Side-chain choices in an antibody Fv against a DUF5659 domain

A binder at this site must satisfy two kinds of chemistry at once. Hydrophobic and aromatic side chains on a helix and neighbouring strands offer surface to bury, but among them lie lysines, an arginine and acidic residues, which are costly to take out of water unless they receive polar partners. The target is a DUF5659 domain-containing protein from Spirochaetia, and the sequence may represent just one domain of it.

Target sequence: MEERVITTDLYEGAYYLCRGAQLANVAGKKWNGKIACELTFSSPQMAELQISFFKGEALVNLLTFRRMFGQVHALTYKEKRRCQNILKNGGSL

Starting Fv: VH: DVQLKQSGSSLVQPSQSLSVTCTVSGFLLLISNIHWVRQSPGKGLEWLGVILSNGDTYYNAAFISRLSITKDNSKSQVFFKMNSLQARDTAIYYCARGFRFVDSLMAIDYWGQGTSVTVSS VL: DIQVTQTPSSLSASLGGKVTITCKTSQDVKKELAWYQHKPGKGPRLLIHYASKLQPGIPSRFSGSGSGRDYSFSISNLEPEDIATYYCLQYNSDSTFGGGTKLEIK

Predicted starting complex, target first:
Amino acid sequence: MEERVITTDLYEGAYYLCRGAQLANVAGKKWNGKIACELTFSSPQMAELQISFFKGEALVNLLTFRRMFGQVHALTYKEKRRCQNILKNGGSL
Amino acid sequence: DVQLKQSGSSLVQPSQSLSVTCTVSGFLLLISNIHWVRQSPGKGLEWLGVILSNGDTYYNAAFISRLSITKDNSKSQVFFKMNSLQARDTAIYYCARGFRFVDSLMAIDYWGQGTSVTVSS
Amino acid sequence: DIQVTQTPSSLSASLGGKVTITCKTSQDVKKELAWYQHKPGKGPRLLIHYASKLQPGIPSRFSGSGSGRDYSFSISNLEPEDIATYYCLQYNSDSTFGGGTKLEIK
């Protein structure tokens, strides 16, 4: 059974990718006048992964983490730009 | 059982600060987002802010200069502080758990019992 | 910010009847809209999320529908325990509540 976690934290997101979670959605939302990029991850183990991250028990290969962080950062940047263009043209996110 | 229990009602003098403690049980605060919402007379419900699992906070722009939300994961407690209260801040203040099964961090499922706050004249 | 207009502000209905409450949003909220029941002295109770998904333990006489900017909530077979104020919440961005609907049973 798939579980889901939503976060705006790129380090948390990179960790989930390192552990084989699927990035199921990237969605910019307008929060307090800024665009916050909500990242949705899915895996049978999302609760376990989240607990390990926040307990400081998250171990990853450093090079793999660097690559995953770069991927999440690029996706976040792309989504923020898409949202900015929509808002500039009077659209809704 | 999911529960959010709030500290009791307060009578506050104008320009004083409000402090409310929300103690949670039946779920892990460590991996949870906690929202604060108030209900004032004549107004409906008003979202005030959220503290995310990682400790990041987001506040309603109308309140951002007066709000502070912090937490202690080891005590399963979230602390709400609002400064410079005036009569218009008389309301029932709620803490509430974020619900992650939808595609938004702003979804809320379980609420505390509320803390009635009266700002005296 | 997304404005939410909830109508009506109050309702009076008979036991066993049906009522419908609407929420209109100033922009498309992509079905990220929830409905809550609020009784005095208690915290609100989540009934429906994602416009139409019923929470576990909530009776099926509660229902929701809608998309885009237009959302509806209905209670059929009204019971005395349904006396409450009902609110919608859009949570697509900067969470905004509707103004509420007081339900009374005549």
């Amino acid at each position: 059974m798939e579980e889901r976690v939503i976060t705006t934290d790129l380090y948390e997101g990179a960790y989930y990718l390192c552990r084989g979670a699927q990035l199921a959605n990237v969605a910019g939302k307008k929060w307090n006048g800024k665009i916050a990029c909500e990242l949705t991850f899915s895996s049978p183990q999302m609760a376990e992964l989240q607990i390990s991250f926040f307990k400081g028990e998250a171990l990853v290969n450093l090079l793999t983490f660097r690559r995953m962080f770069g991927q999440v950062h690029a996706l976040t940047y792309k989504e923020k730009r898409r949202c900015q263009n929509i808002l500039k043209n009077g659209g809704s996110l | 059982d999911v529960q959010l229990k709030q500290s009791g009602s307060s009578l506050v003098q104008p320009s004083q600060s409000l402090s409310v403690t929300c103690t949670v049980s039946g779920f892990l605060l460590l991996i949870s987002n906690i929202h604060w919402v108030r209900q004032s007379p004549g107004k409906g419900l008003e979202w005030l802010g959220v503290i995310l699992s990682n400790g990041d906070t987001y506040y309603n722009a109308a309140f951002i200069s007066r709000l502070s939300i912090t937490k202690d994961n080891s005590k399963s407690q979230v602390f709400f502080k609002m400064n410079s209260l005036q009569a218009r801040d008389t309301a029932i203040y709620y803490c509430a758990r974020g619900f992650r099964f939808v595609d938004s961090l702003m979804a809320i499922d379980y609420w505390g019992q509320g803390t009635s706050v009266t700002v005296s004249s | 910010d997304i404005q939410v207009t909830q109508t009506p502000s109050s309702l009076s209905a008979s036991l066993g009847g049906k009522v419908t409450i609407t929420c209109k949003t100033s922009q498309d909220v992509k079905k990220e809209l929830a409905w809550y029941q609020h009784k005095p002295g208690k915290g609100p109770r989540l009934l429906i999320h994602y416009a139409s998904k019923l929470q576990p333990g909530i009776p099926s006489r509660f229902s929701g529908s809608g998309s885009g900017r237009d959302y509806s909530f209905s209670i059929s077979n009204l019971e005395p325990e349904d006396i409450a104020t009902y609110y919608c919440l859009q949570y697509n961005s900067d969470s905004t509540f509707g103004g509420g609907t007081k339900l009374e049973i005549k």

All structures and binding outcomes described here come from computation, and none has been measured. Binder residues carry H: for the heavy chain or L: for the light chain, numbered sequentially along each chain rather than by an antibody scheme. Target residues have no prefix. Each design is made from, and compared with, the current lead, which is initially the starting Fv.

In the starting complex, CDR-H1 and CDR-H2 cover the helical residues Q50, I51, F54 and K55. CDR-H3 crosses the strands, where H:D103 forms a salt bridge with R4 and H:L105 lies against I6, W31 and E38. The light chain meets the stretch from K29 to N32, along with S92 and L93.

The first design, H:N54Y+H:Y59T+L:D94H, gives a large predicted loss. In the lead, H:N54 of CDR-H2 rests against F54, the H:Y59 backbone hydrogen-bonds to N32, and L:D94 of CDR-L3 contacts W31 while bonding to the backbones of K30 and N32. The variant cannot be placed reliably on the target, so the loss cannot be traced to any one of these positions.

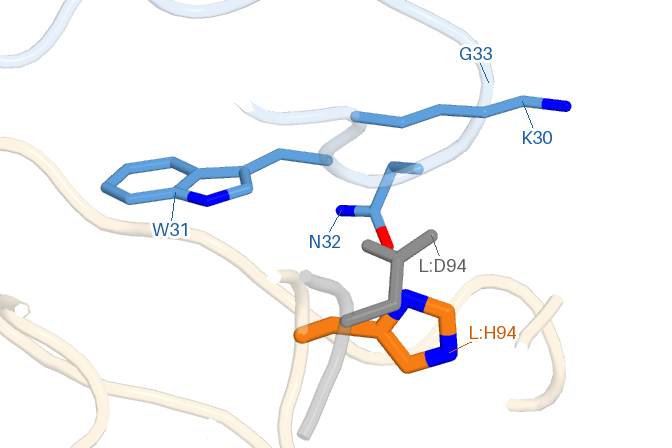
L:D94H beside K30, W31 and N32, with the old side chain in gray, the new one in orange and target residues in blue. Only one of the repeated predictions is pictured each time, with dashes for its possible hydrogen bonds; the description keeps to bonds found in a majority of the models.

H:S53F+L:S93Y is predicted to bind far worse. The mutations put aromatic rings in place of small serines that sit against F54 and K30, respectively. Crowding is a plausible cause, but with no dependable model of the complex it remains a guess.

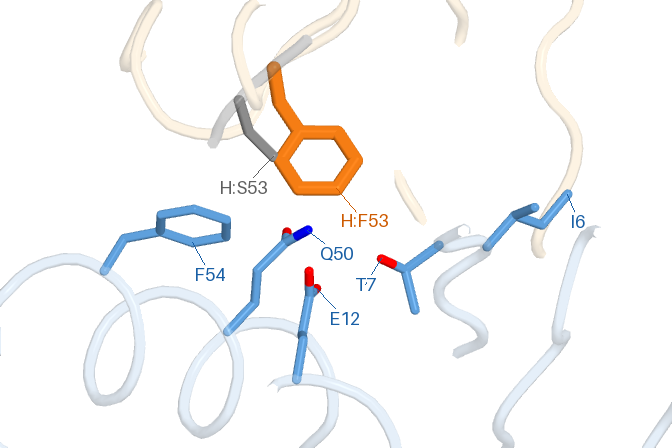
H:S53F with target residues I6, T7, E12, Q50 and F54.

L:E32D+L:S93W is expected to reduce affinity. The tryptophan keeps the contact with K30, adds a hydrogen bond to its backbone and reaches L87 and L93, while H:F101 settles against R4. In CDR-L1, however, the aspartate is one methylene shorter than the glutamate and no longer makes the salt bridge with K29. Losing that charge pair may outweigh the added surface, although the mutations are not tested separately.

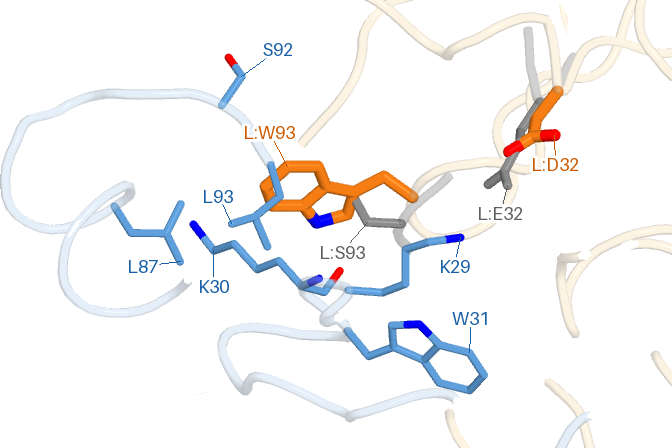
L:S93W and L:E32D near K29, K30, L87 and L93.

For H:I31K+H:Y58E+L:Y91S, the result is a large predicted loss. H:I31 originally lies against Q50 and I51, H:Y58 against W31, and L:Y91 only grazes K29. The variant has no trustworthy binding geometry. Putting charges where side chains had covered I51 and W31 could carry a desolvation penalty.

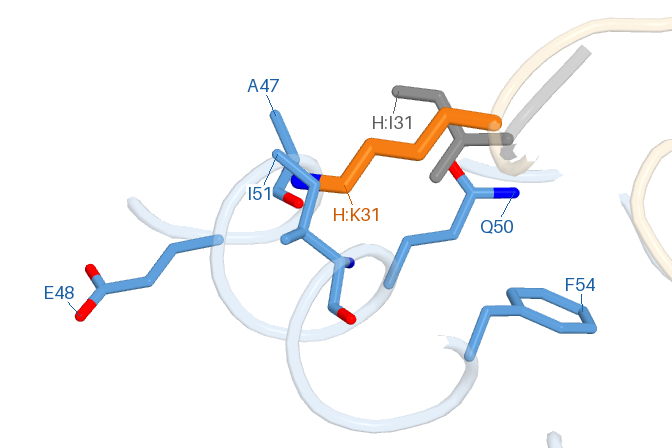
H:I31K laid onto the earlier design's pose, near Q50, I51 and F54.

H:A107L+L:S93Q ranks higher and becomes the current lead. Where the serine met only K30, the glutamine lies along K29, K30 and L93 and hydrogen-bonds to the K30 backbone. A flexible side chain with an amide tip seems suited to lysines, whose stems are nonpolar and whose ends are charged. H:107 in CDR-H3 has no lasting target contact as either residue, though an indirect contribution is possible.

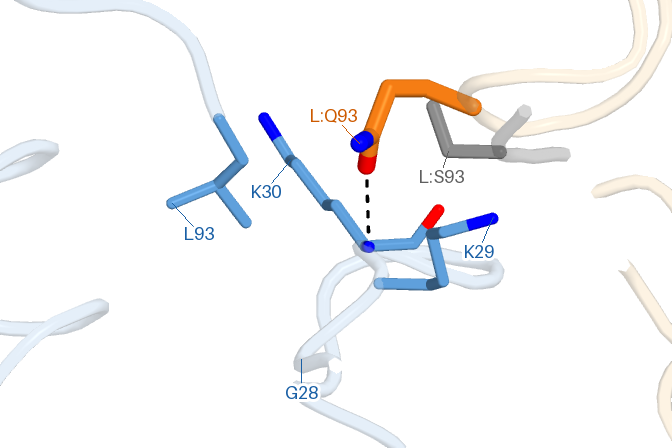
L:S93Q beside K29, K30 and L93.

With H:R100Y+H:F101Y in CDR-H3, the Fv is predicted to bind worse. H:R100, which bonded to Q50 in the starting complex, only skims R4, A47 and Q50 in this lead, and its replacement skims A47 alone. H:Y101 picks up a faint contact with R4, while L:K30 ceases to lie against L93. These small shifts explain the loss poorly.

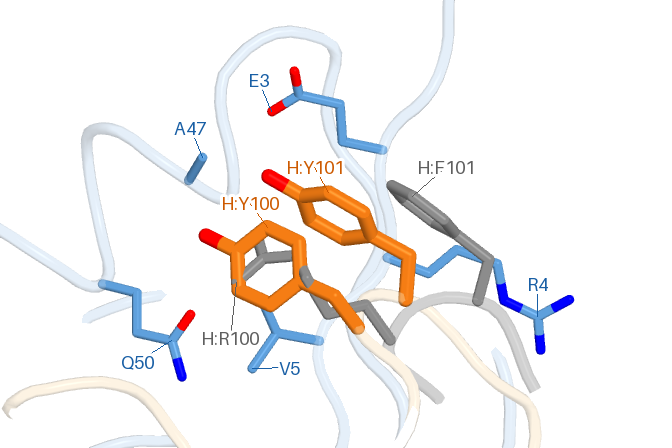
H:R100Y and H:F101Y near R4, A47 and Q50.

H:S53T+H:V102I leaves predicted affinity about unchanged, and the lead is retained. Threonine meets F54 as serine does, and isoleucine in CDR-H3 remains as marginal to I6 as valine. Each mutation adds one carbon, which appears to be tolerated without creating a useful contact.

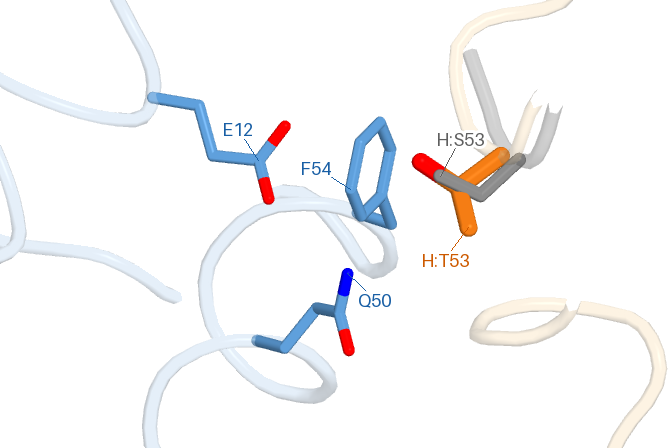
H:S53T with E12, Q50 and F54.

H:S53Y+L:Q93S ranks far lower. The tyrosine keeps F54 and extends to T7 and E12, hydrogen-bonding to both. The restored serine, meanwhile, gives up the glutamine's contacts and only brushes K30. Hydrogen bonds involving backbone also disappear between H:L105 and E38, L:K30 and L93, and L:D94 and K30. The ring may gain its local contacts by displacing the rest of the Fv, but the reversion could share the blame.

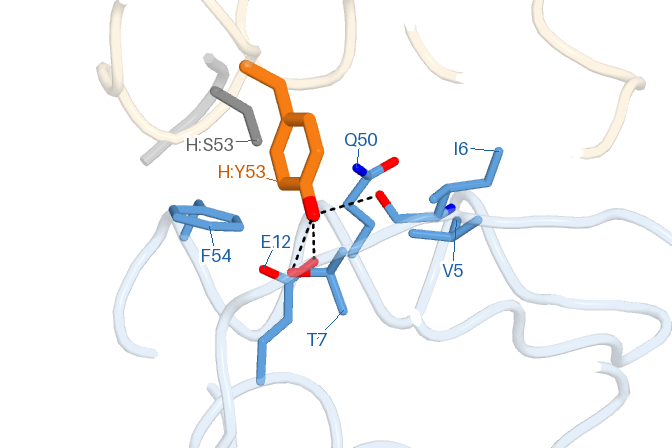
H:S53Y beside T7, E12 and F54.

H:I31F+H:Y59F is expected to reduce affinity sharply. H:F59 preserves the backbone bond to N32. In CDR-H1, H:F31 adds F54 to its contacts with Q50 and I51, but lacks the backbone bond to Q50 that the isoleucine makes in this lead. H:F101 gains V5, whereas H:L28 leaves I51, and both H:S53 and H:N54 leave F54. The larger side chain seems to prise its neighbours off the helix.

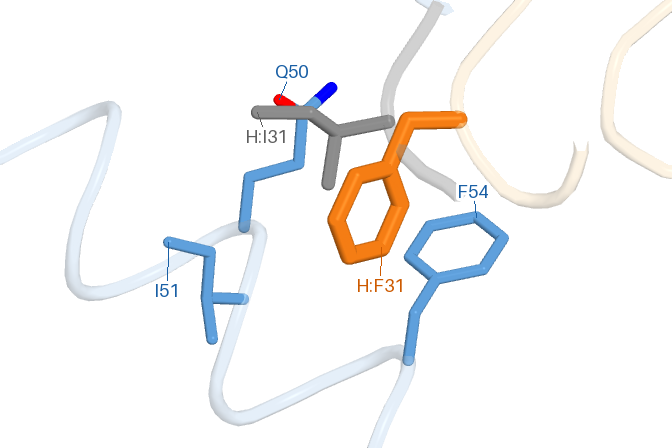
H:I31F against Q50, I51 and F54.

A predicted gain follows from H:S53P+H:V102T, and both mutations are carried forward. Proline lies against F54 as serine did, and threonine stays at the fringe of I6, so the contacts do not account for the improvement. Proline may stiffen CDR-H2 while presenting a compact nonpolar face to the aromatic ring, but its effect is not isolated.

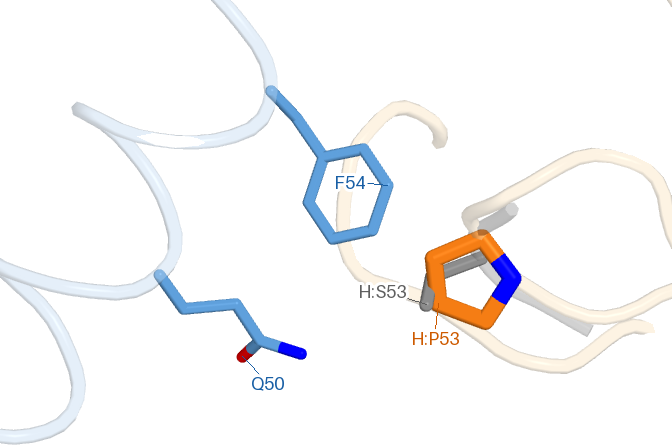
H:S53P beside Q50 and F54.

H:Y58F+H:M106G+L:N92H is predicted to bind better and takes over as the current lead. Without the hydroxyl, H:F58 contacts A36 as well as W31. The glycine relinquishes most of the methionine's contact with W31, and framework residue H:W47 now meets that ring. In CDR-L3, histidine turns the asparagine's glancing contacts with K29 and L93 into close ones, with a hydrogen bond from its own backbone to K29 and another to the L93 backbone.

H:S104 also gains a bond to K29. Against this, the H:Y59 bond to N32, the L:K30 bond to L93 and the H:L105 contact with W31 are lost. The net gain probably reflects a rearrangement around W31 and K29 that cannot be credited to one mutation.

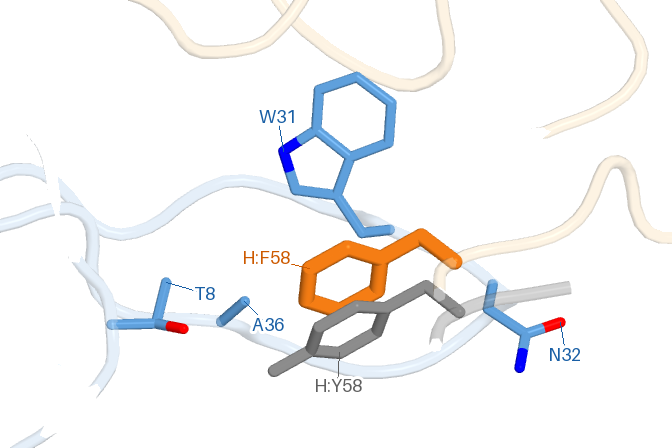
H:Y58F near W31, N32 and A36.

H:I31V+H:N33R+L:S95P is expected to enhance affinity, and the lead passes to this design. The smaller valine still covers Q50 and I51, and the arginine in CDR-H1 just reaches I6, where asparagine had no stable contact. Proline in CDR-L3 sits against W31, which serine scarcely met. H:L105 regains W31 and L:K30 its bond to L93, although L:Q93 loses K29 and its bond to the K30 backbone. Fuller enclosure of the tryptophan is a reasonable, unproven explanation.

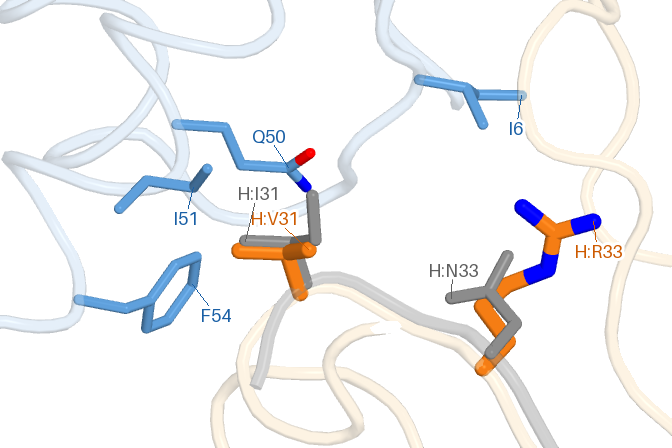
H:I31V and H:N33R with I6, Q50, I51 and F54.

H:Y59W+H:L105F ranks lower. H:59 remains peripheral to N32 with either ring. H:F105 keeps the leucine's contacts with I6, W31 and E38 and adds T7 and T8, but the backbone hydrogen bond to E38 is gone. So is a bond that H:N54 makes to D9 in the current lead. Extra surface appears to be a poor exchange for these polar interactions.

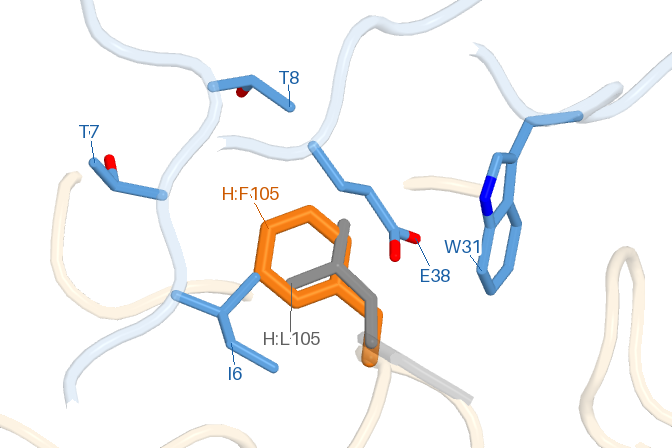
H:L105F among I6, T7, T8, W31 and E38.

H:F58L+H:Y59D+H:L105F gives a predicted loss. H:L58 holds W31 but falls short of A36, and H:D59 recovers a backbone bond to N32. H:F105 again spreads onto T7 and T8, and the same bonds to E38 and D9 vanish. Their loss alongside different companion mutations strengthens the inference that phenylalanine is too bulky at H:105.

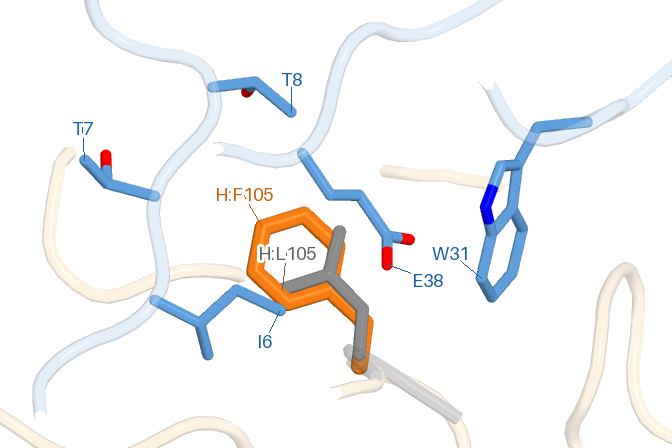
H:L105F with target residues I6, T7, T8, W31 and E38.

H:L28V+H:P53N+H:N54L produces a large predicted loss. The shortened H:V28 of CDR-H1 no longer reaches I51. Both CDR-H2 replacements still meet F54, but H:N53 lacks the rigidity of proline, and H:L54 sets a hydrocarbon against D9 where asparagine offered a hydrogen bond. Uncovering a hydrophobic residue and covering a carboxylate could each contribute.

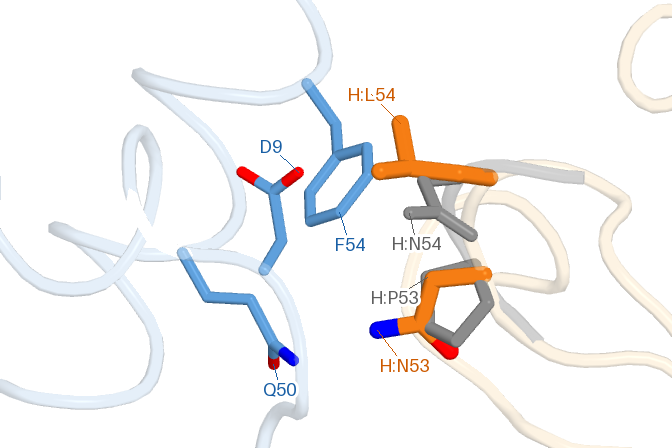
H:N54L and H:P53N near D9, Q50 and F54.

H:R33K+H:I108M ranks about level with the current lead, which stays in place. Lysine preserves the positive charge and the slight contact with I6, and H:108 in CDR-H3 has no persistent target contact before or after. Conservative changes at the margin seem to matter little.

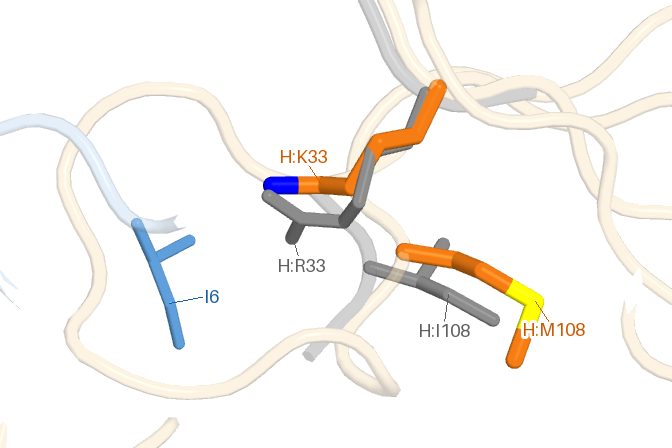
H:R33K and H:I108M, shown with I6.

H:N54T+H:F101S+L:D94Y brings no clear predicted change and is not carried forward. Threonine contacts D9 and F54 without the hydrogen bond to D9. Serine gives up the phenylalanine's contact with E3 and most of that with R4. Tyrosine only grazes K30 and W31, where aspartate lay against W31 and bonded to the N32 backbone. The L:E32 salt bridge, the L:K30 bond to L93 and the L:H92 contact with K29 also go.

In return, the H:V31 and H:Y59 backbones bond to Q50 and N32, and H:D103 reaches N25. These gains may compensate, and the result suggests that neither the D9 bond nor the K29 salt bridge is indispensable.

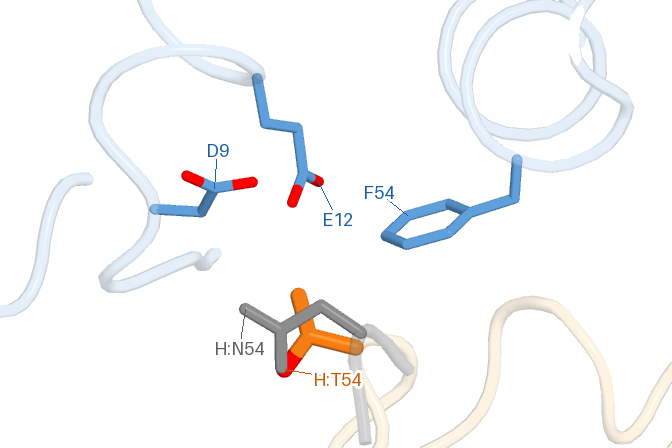
H:N54T beside D9, E12 and F54.

H:P53F+H:D103N+L:D94E is predicted to bind much worse. The phenylalanine spreads from F54 to E12 and Q50, and H:R100 loses its bond to Q50. H:N103 reduces the R4 salt bridge to a hydrogen bond and drops the contact with T40. L:E94 keeps the aspartate's interactions and adds a backbone bond to K30; nearby, L:Q93 regains K29 and L:K30 loses its bond to L93. Bulk at H:53 and the neutralized charge are the likeliest causes.

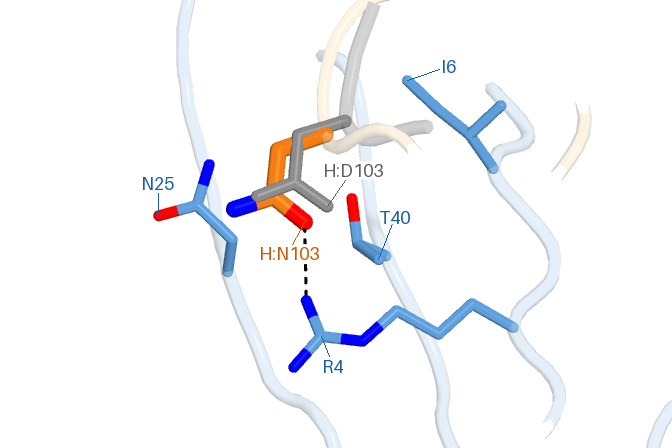
H:D103N with R4, I6, N25 and T40.

The best design overall is therefore the lead established by H:I31V+H:N33R+L:S95P. It also carries H:S53P, H:Y58F, H:V102T, H:M106G, H:A107L, L:N92H and L:S93Q. It is predicted to bind far better than the starting Fv, and its interface is modelled with confidence.

Final Fv: VH: DVQLKQSGSSLVQPSQSLSVTCTVSGFLLLVSRIHWVRQSPGKGLEWLGVILPNGDTFYNAAFISRLSITKDNSKSQVFFKMNSLQARDTAIYYCARGFRFTDSLGLIDYWGQGTSVTVSS VL: DIQVTQTPSSLSASLGGKVTITCKTSQDVKKELAWYQHKPGKGPRLLIHYASKLQPGIPSRFSGSGSGRDYSFSISNLEPEDIATYYCLQYHQDPTFGGGTKLEIK

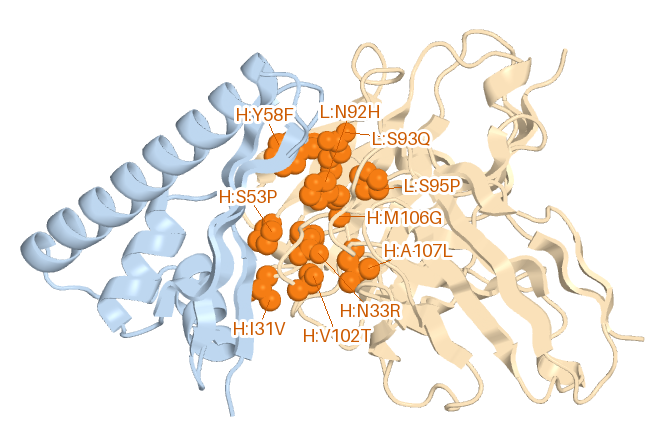
The final complex, with the target in pale blue, the binder in pale orange and side chains that differ from the start as orange spheres.

Since every design combines mutations, preferences at single positions remain inferences. On the helix, the predictions favor modest aliphatic side chains: leucines at H:28 and H:30 covering I51, F54 and K55, valine or isoleucine at H:31, and a compact residue such as proline at H:53. A small polar residue at H:54 suits the neighbouring D9. Around W31, they favor a nonpolar enclosure of H:W47, H:F58, H:L105 and L:P95, with the leucine also keeping its backbone bond to E38.

The polar surface is best served, in these models, by aspartate at H:103 opposite R4, arginine at H:100 near Q50, and H:S104 and L:E32 beside K29. Histidine at L:92 and glutamine at L:93 fit the patch formed by K29, K30 and L93. The changes to avoid are aromatic residues at H:53, phenylalanine at H:31 or H:105, and charges against I51 or W31, all of which occur only in designs that rank lower. Here a larger side chain often touches more of the target while predicted affinity falls, so the predictions favor residues that fit without disturbing their neighbours' contacts.